The starting design is an antibody Fv modelled against a bacterial acyl carrier protein. Its heavy-chain loops cover an acidic patch of helices and loops, with the light chain at the edge. All structures and outcomes here are computed, and no experiment confirms them.

Target: MDRNEIFEKVKKVFVEEFELDGNQIKKESHIFEELGLDSLDSVDLIVALEKEFNFKIDRAKDGPVITQIRTIEDILNYIESKKQSL

Starting design: VH: QVQLVQSGGGLVQPGGSLRVSCAASGFKIINIHMDWVRQAPGKGFEWVGRSRNLKFNFTTEYAASVRGRFTISRHTSEDLLYLELNTVKTEDTAVYFCARSRNRKIGGKLKSRVIDIWGQGTMVTVSS VL: DIQMTQSPSSVSASVGDRVIITCRASQGINDAVAWYQQKPGRAPRLLIYDASNLLSGVPSRFSGRGSGTEFTLTINSLQPEDFATYYCQQGKELPLTFGGGTKVEIK

Backbone model:
């Protein structure tokens, strides 16, 4: 799965689960400040990404990386790292 | 440092008009559903209305008690939300809260509506 | 509109007590209930969403449960900072509606 495919799937999650306009979503978009997600959304986002990409996020192991995610690009990087190890 | 900072309010006579303002800090309101909720002195809360986010073209909805008299509007690029109170009545006397709200969805299906951030409140007094 | 009936209207309690607050919806709302804490002169603070989910940063002595029409907020081992007024809110549909509040006071 290439990076553009990952981006389109991530965009789909944001549009469908968080009621965002797809035209507002760029790779450099800030998830909290620009796209308006909050701490409630963080849990829901993780669950939605696990479903979309069919993998399980290990929060104990990956917690530090996940807490530093700020942009769509950061999500793409994280997913790429997990898809390569599968 | 996400917050809602309100301004405006004060004393207004019955039948008069007043505007309450709300400024978002630490986030952009373009992608956020924004609500107004009021609390009469010594009472509970009454939802006043909602301005929906960009996906829903900023459409508004109002409680029956204020429909036709109150208007919610935005200056979205400046992250400002307004409540215009027109033709006010003494029963409109309350603290007015700006609210950041969220539609929670699971699998694309609406589950609930929650308010996660409230402004500090703005007192509006309707008195002759 | 969905009415939320909250009881009791007030509770006198001591530090360490268990406090139980009940909210009843006039029709089925699944688990679409939020609980808020409000201190005098302050804005409300979200504690619990979807009946039982504790917001990050809220102490674990707060818990919620319920589904359908009957919901409870429990404060286990009341602390000095918990003296406040508590409100339930249904989020199933607009207009959002709130319970009448429960004032928790020091005994």
């Amino acid at each position: 799965m290439d990076r553009n495919e990952i981006f389109e799937k991530v965009k789909k999650v944001f549009v469908e689960e968080f009621e965002l306009d797809g035209n507002q979503i760029k790779k450099e978009s800030h998830i909290f400040e620009e796209l308006g997600l909050d701490s409630l959304d963080s849990v829901d986002l993780i669950v939605a990404l696990e479903k979309e990409f069919n993998f399980k996020i290990d929060r104990a192991k990956d917690g530090p990386v996940i807490t530093q995610i700020r942009t769509i690009e950061d999500i793409l990087n994280y997913i790429e790292s997990k898809k390569q190890s599968l | 440092q996400v917050q809602l900072v309100q301004s405006g309010g004060g004393l207004v006579q019955p039948g008069g008009s007043l505007r309450v303002s709300c400024a978002a800090s630490g986030f952009k309101i373009i992608n956020i559903h924004m609500d107004w909720v009021r609390q009469a002195p010594g009472k509970g809360f009454e939802w006043v209305g909602r301005s929906r986010n960009l996906k829903f073209n900023f459409t508004t909805e109002y409680a029956a008690s204020v429909r036709g008299r109150f208007t919610i509007s935005r200056h979205t690029s400046e992250d400002l939300l307004y409540l215009e109170l027109n033709t006010v009545k003494t029963e409109d006397t309350a603290v007015y809260f700006c609210a950041r709200s969220r539609n929670r969805k699971i699998g694309g299906k609406l589950k609930s509506r929650v308010i996660d951030i409230w402004g500090q409140g703005t007192m509006v007094t309707v008195s002759s | 509109d969905i009415q939320m009936t909250q009881s009791p209207s007030s509770v006198s309690a001591s530090v360490g007590d268990r406090v139980i607050i009940t909210c009843r919806a006039s029709q089925g709302i699944n688990d679409a209930v939020a609980w808020y804490q409000q201190k005098p002169g302050r804005a409300p603070r979200l504690l619990i969403y979807d009946a039982s989910n504790l917001l990050s940063g809220v102490p674990s002595r707060f818990s919620g449960r319920g589904s359908g029409t009957e919901f409870t907020l429990t404060i286990n081992s009341l602390q000095p900072e918990d003296f406040a007024t508590y409100y339930c809110q249904q989020g199933k549909e607009l207009p959002l509606t709130f319970g009448g509040g429960t004032k928790v006071e020091i005994k």

Binder residues carry H: or L: for the heavy or light chain, each numbered sequentially; target residues have no prefix. In CDR-H3, H:R100, H:R102, H:R104 and H:K105 form salt bridges with D38, D41, D44 and E19, respectively. CDR-H2 lies around E19 to D21, CDR-H1 reaches E33 and E34, and L:Y49 and L:L55 rest against L40.

Mutant 1 changes K to L at position H:55 and R to G at H:102. Predicted affinity decreases sharply. H:K55 had hydrogen-bonded to the V15 backbone, and H:R102 had paired with D41. Losing positive charge beside an acidic surface is a plausible cause, but no reliable complex emerges to inspect.

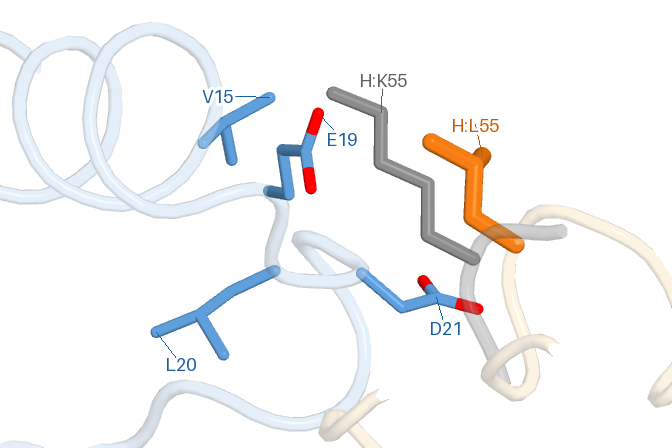
K to L at H:55, overlaid on the earlier pose near V15, E19 and L20, with the old side chain gray, the new one orange and target residues blue. These views use one predicted model apiece and draw its polar contacts as dashes; the text follows the consensus of the predictions, so the two can differ.

Mutant 2 changes R to V at H:102, I to V at H:106 and Y to F at L:49. It comes out far behind the start in the prediction. Its placement is uncertain, but valine cannot keep the D41 salt bridge. That loss is not separable from the milder changes beside E17 and L40.

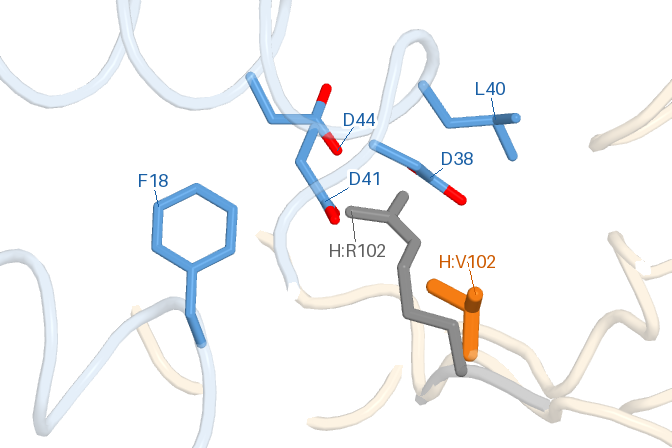
R to V at H:102, overlaid on the earlier pose near D38, D41 and D44.

Mutant 3, with L to R at H:54 and G to P at H:108, is expected to be a much weaker binder. H:L54 had lain against D21 and Q24, while the H:G108 backbone bonded to E17. Proline restricts the backbone and lacks an amide hydrogen, which may disrupt that bond, though the modelled complex is too uncertain to tell.

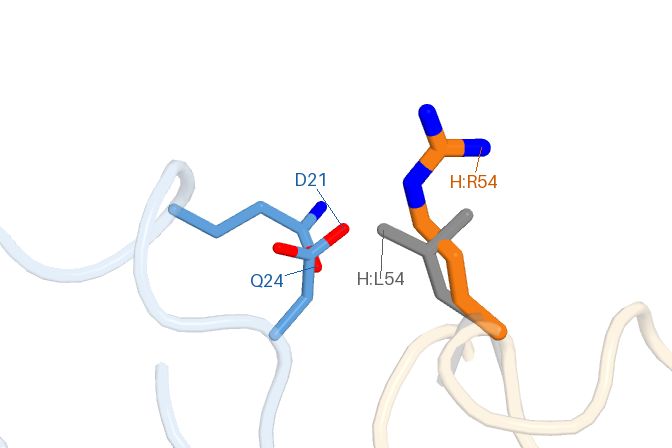
L to R at H:54, beside D21 and Q24.

Mutant 4 combines K to A at H:55, R to K at H:102 and R to I at H:113. Predicted affinity increases, making this the current lead. H:A55 gives up the V15 bond and settles against L20 and D21. H:K102 keeps the D41 salt bridge and bonds to the G36 backbone as H:R100 releases it. H:113 makes no lasting contact either way, while H:N31 gains packing against L35. Compact packing with the D41 pairing intact may explain the gain, but no mutation is isolated.

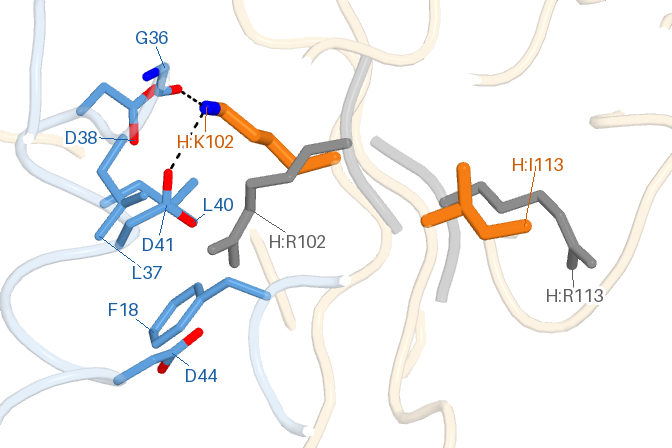
R to K at H:102 and R to I at H:113, with G36, D38 and D41.

Mutant 5 gives the current lead K to L at H:28, K to E at H:102 and Y to Q at L:49. Together they are predicted to impair binding severely. Glutamate probably repels D41, lysine's former partner, and glutamine removes the ring that rested on L40. Without a dependable pose, the fate of the H:28 backbone bond to E33 is unknown.

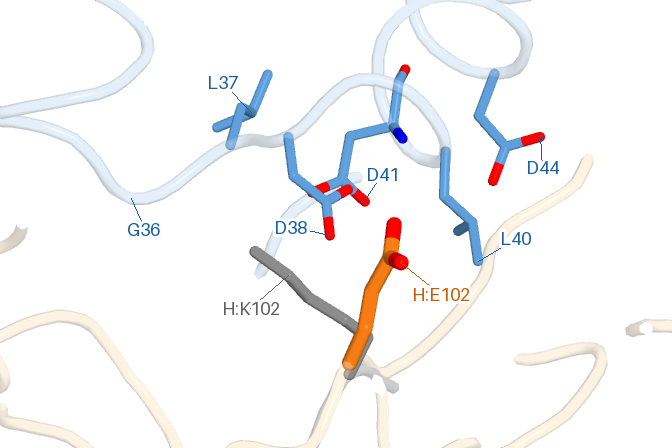
K to E at H:102, overlaid on the earlier pose near G36, D38 and D41.

Mutant 6 carries A to Y at H:55, K to R at H:102 and L to I at H:110. Predicted affinity decreases steeply. Arginine preserves lysine's contacts, and H:110 has no steady partner, so suspicion falls on tyrosine, which trades L20 and D21 for E19. Its bulk may displace neighbours: H:L54 leaves Q24, and H:N31 exchanges its E34 and L35 contacts for a Q24 hydrogen bond.

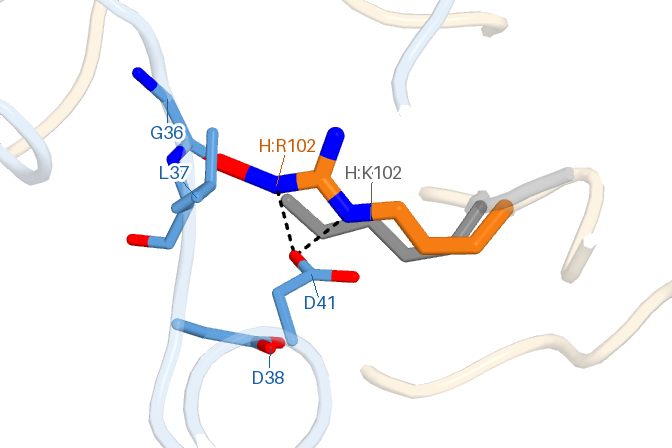
K to R at H:102, beside G36 and D41.

Mutant 7 changes N to D at H:53, F to Y at H:56 and Y to W at L:49. A far weaker binder is expected. H:N53 had bonded to the E19 backbone, so aspartate may bring like charges together, and tryptophan may crowd L40. Neither idea can be checked, as the binder finds no convincing placement.

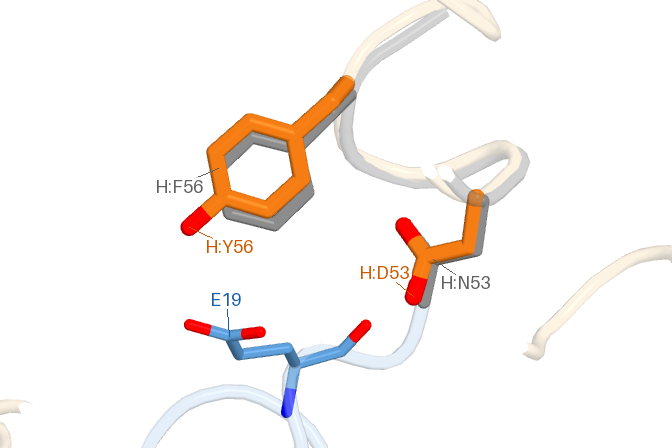
N to D at H:53 and F to Y at H:56, overlaid on the earlier pose beside E19.

Mutant 8, with K to Q at H:102, G to F at H:108 and D to Q at H:116, comes out far behind in the prediction. H:Q102 reduces the D41 salt bridge to a hydrogen bond, and H:F108 swaps the backbone bond with E17 for packing against E16. H:Q116 bonds to D38 and D41, but H:R100 loses its D38 salt bridge. The new neutral contacts apparently cannot cover these losses.

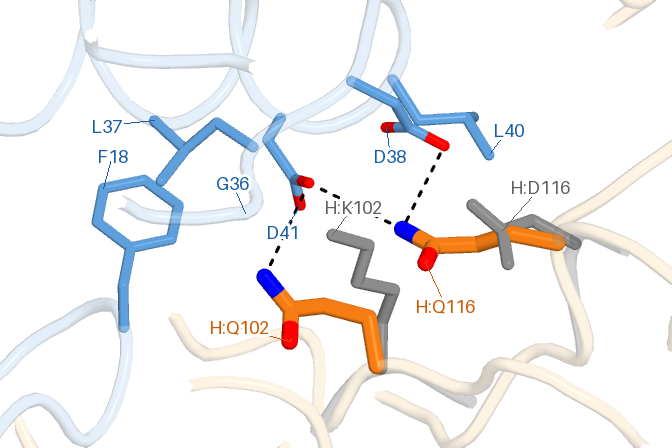
K to Q at H:102 and D to Q at H:116, near D38 and D41.

Mutant 9 changes K to R at H:105 and G to Y at H:107. The pair is predicted to improve binding, and this becomes the current lead. Arginine retains the E19 salt bridge and the packing against E17. Tyrosine keeps the backbone bond to E17 and lays its ring against K51, a plausible gain because glycine has no side chain to cover that surface.

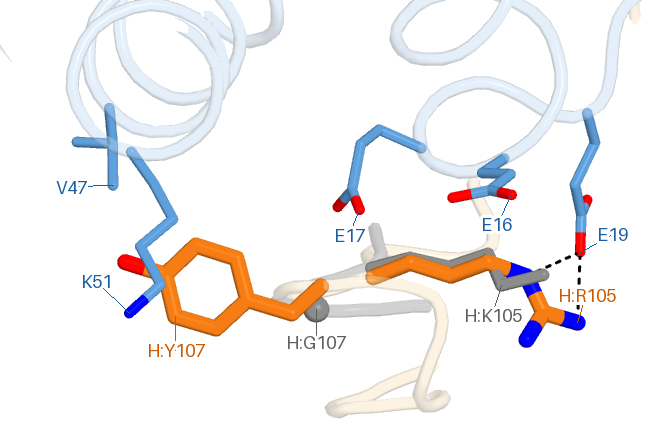
K to R at H:105 and G to Y at H:107, with E17, E19, V47 and K51.

Mutant 10 introduces A to V at H:55 and I to Y at H:106. Predicted affinity decreases greatly. Tyrosine only grazes E17 and V47. Valine adds contact with E19, but H:N31 loses E34 and L35, as in mutant 6. The repetition suggests that extra bulk at H:55 unsettles CDR-H1.

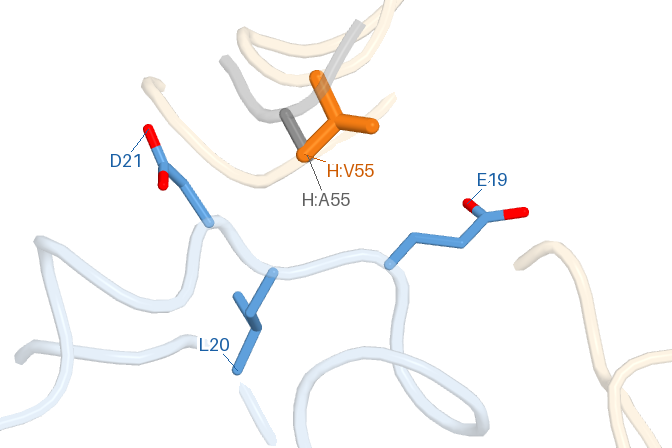
A to V at H:55, beside E19, L20 and D21.

Mutant 11, with F to Y at H:56 and Y to F at H:107, comes out about level in the prediction, so the current lead stays. H:Y56 adds a hydrogen bond to E19 without evident benefit. H:F107 keeps the E17 bond and covers V47 and K51, suggesting that the ring matters more than its hydroxyl.

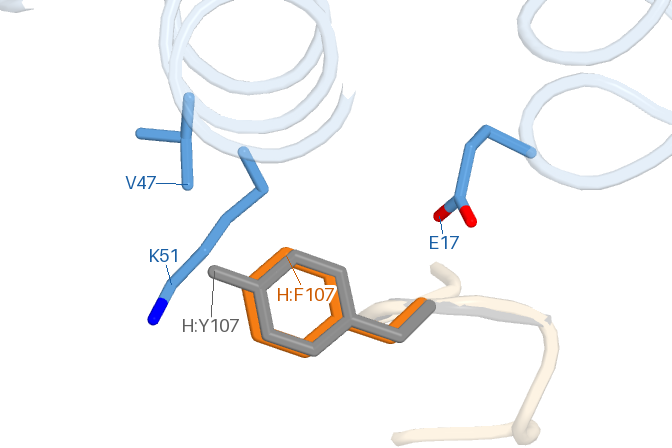
Y to F at H:107, with E17, V47 and K51.

Mutant 12 changes R to N at H:105 and G to H at H:108. It is expected to be a weaker binder. Asparagine hydrogen-bonds to E19 and the E17 backbone, and histidine to E16 and E17. However, the salt bridge from H:105 to E19 disappears, as does one from H:K102 to D38. Charge pairing again seems worth more than added hydrogen bonds.

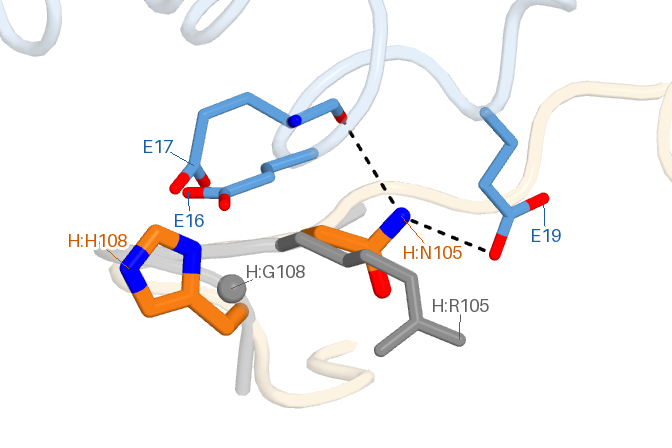
R to N at H:105 and G to H at H:108, beside E16, E17 and E19.

Mutant 13 pairs I to A at H:32 with D to S at H:116. It comes out ahead in the prediction and becomes the current lead. Alanine gives up only a glancing contact with G36. Serine replaces a negative charge beside D38 with a hydrogen bond to it, the likelier source of the gain, although neither mutation is tested alone.

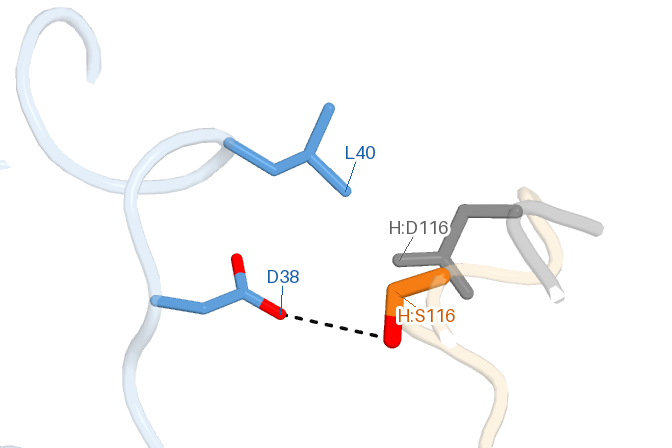
D to S at H:116, near D38 and L40.

Mutant 14, with N to Y at H:31 and L to Y at L:55, is predicted to impair binding. L:Y55 still meets L40. H:Y31 keeps asparagine's packing but loses its hydrogen bond to the E34 backbone, and the bond from H:K28 to E33 goes too. The small amide seems better suited to this stretch of target backbone.

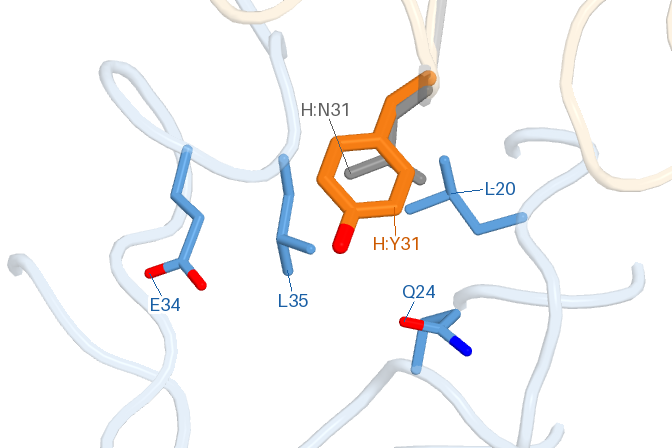
N to Y at H:31, with L20, Q24, E34 and L35.

Mutant 15 changes N to E at H:53, R to K at H:105 and Y to F at H:107. Predicted affinity decreases. H:105 and H:107 keep their contacts, whereas H:E53 loses the bond to the E19 backbone and puts a negative charge beside that glutamate. Repulsion is a likely contributor, and H:R100 also loses its D38 salt bridge.

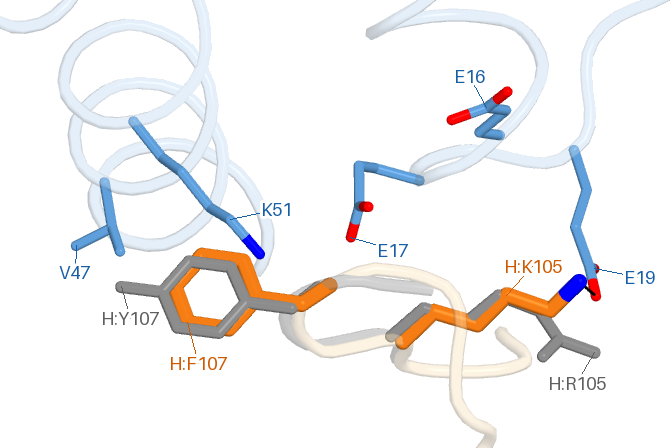
R to K at H:105 and Y to F at H:107, with E17, E19, V47 and K51.

The best design overall is mutant 13, expected to be a far stronger binder than the start. It carries forward H:A32, H:A55, H:K102, H:R105, H:Y107, H:I113 and H:S116.

Final design: VH: QVQLVQSGGGLVQPGGSLRVSCAASGFKIINAHMDWVRQAPGKGFEWVGRSRNLAFNFTTEYAASVRGRFTISRHTSEDLLYLELNTVKTEDTAVYFCARSKNRRIYGKLKSIVISIWGQGTMVTVSS VL: DIQMTQSPSSVSASVGDRVIITCRASQGINDAVAWYQQKPGRAPRLLIYDASNLLSGVPSRFSGRGSGTEFTLTINSLQPEDFATYYCQQGKELPLTFGGGTKVEIK

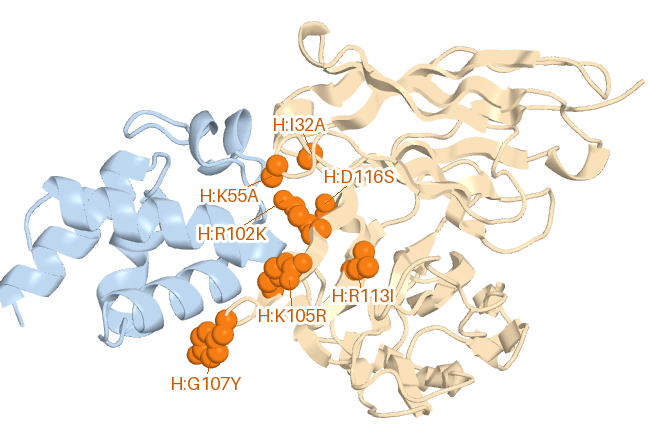
The final complex, with the target pale blue, the binder pale orange and side chains that differ from the start as orange spheres.

Against this target, the predictions favor a positively charged CDR-H3: arginines at H:100 and H:104 for D38 and D44, and lysine or arginine at H:102 and H:105 for D41 and E19. E19 is a hub, also held by H:H33, H:R52, H:N53, H:F56 and H:N103, while L:Y49 and L:L55 cover L40. Because mutations come in groups, single-position preferences remain inferences. They point to asparagine at H:31 and H:53 for bonding to the target backbone, a small residue at H:55, an aromatic ring at H:107, glycine at H:108 and a small neutral hydrogen-bond donor at H:116. The predictions disfavor acids facing E19, D38 or D41, bulk at H:31 or H:55, and trading salt bridges for neutral contacts.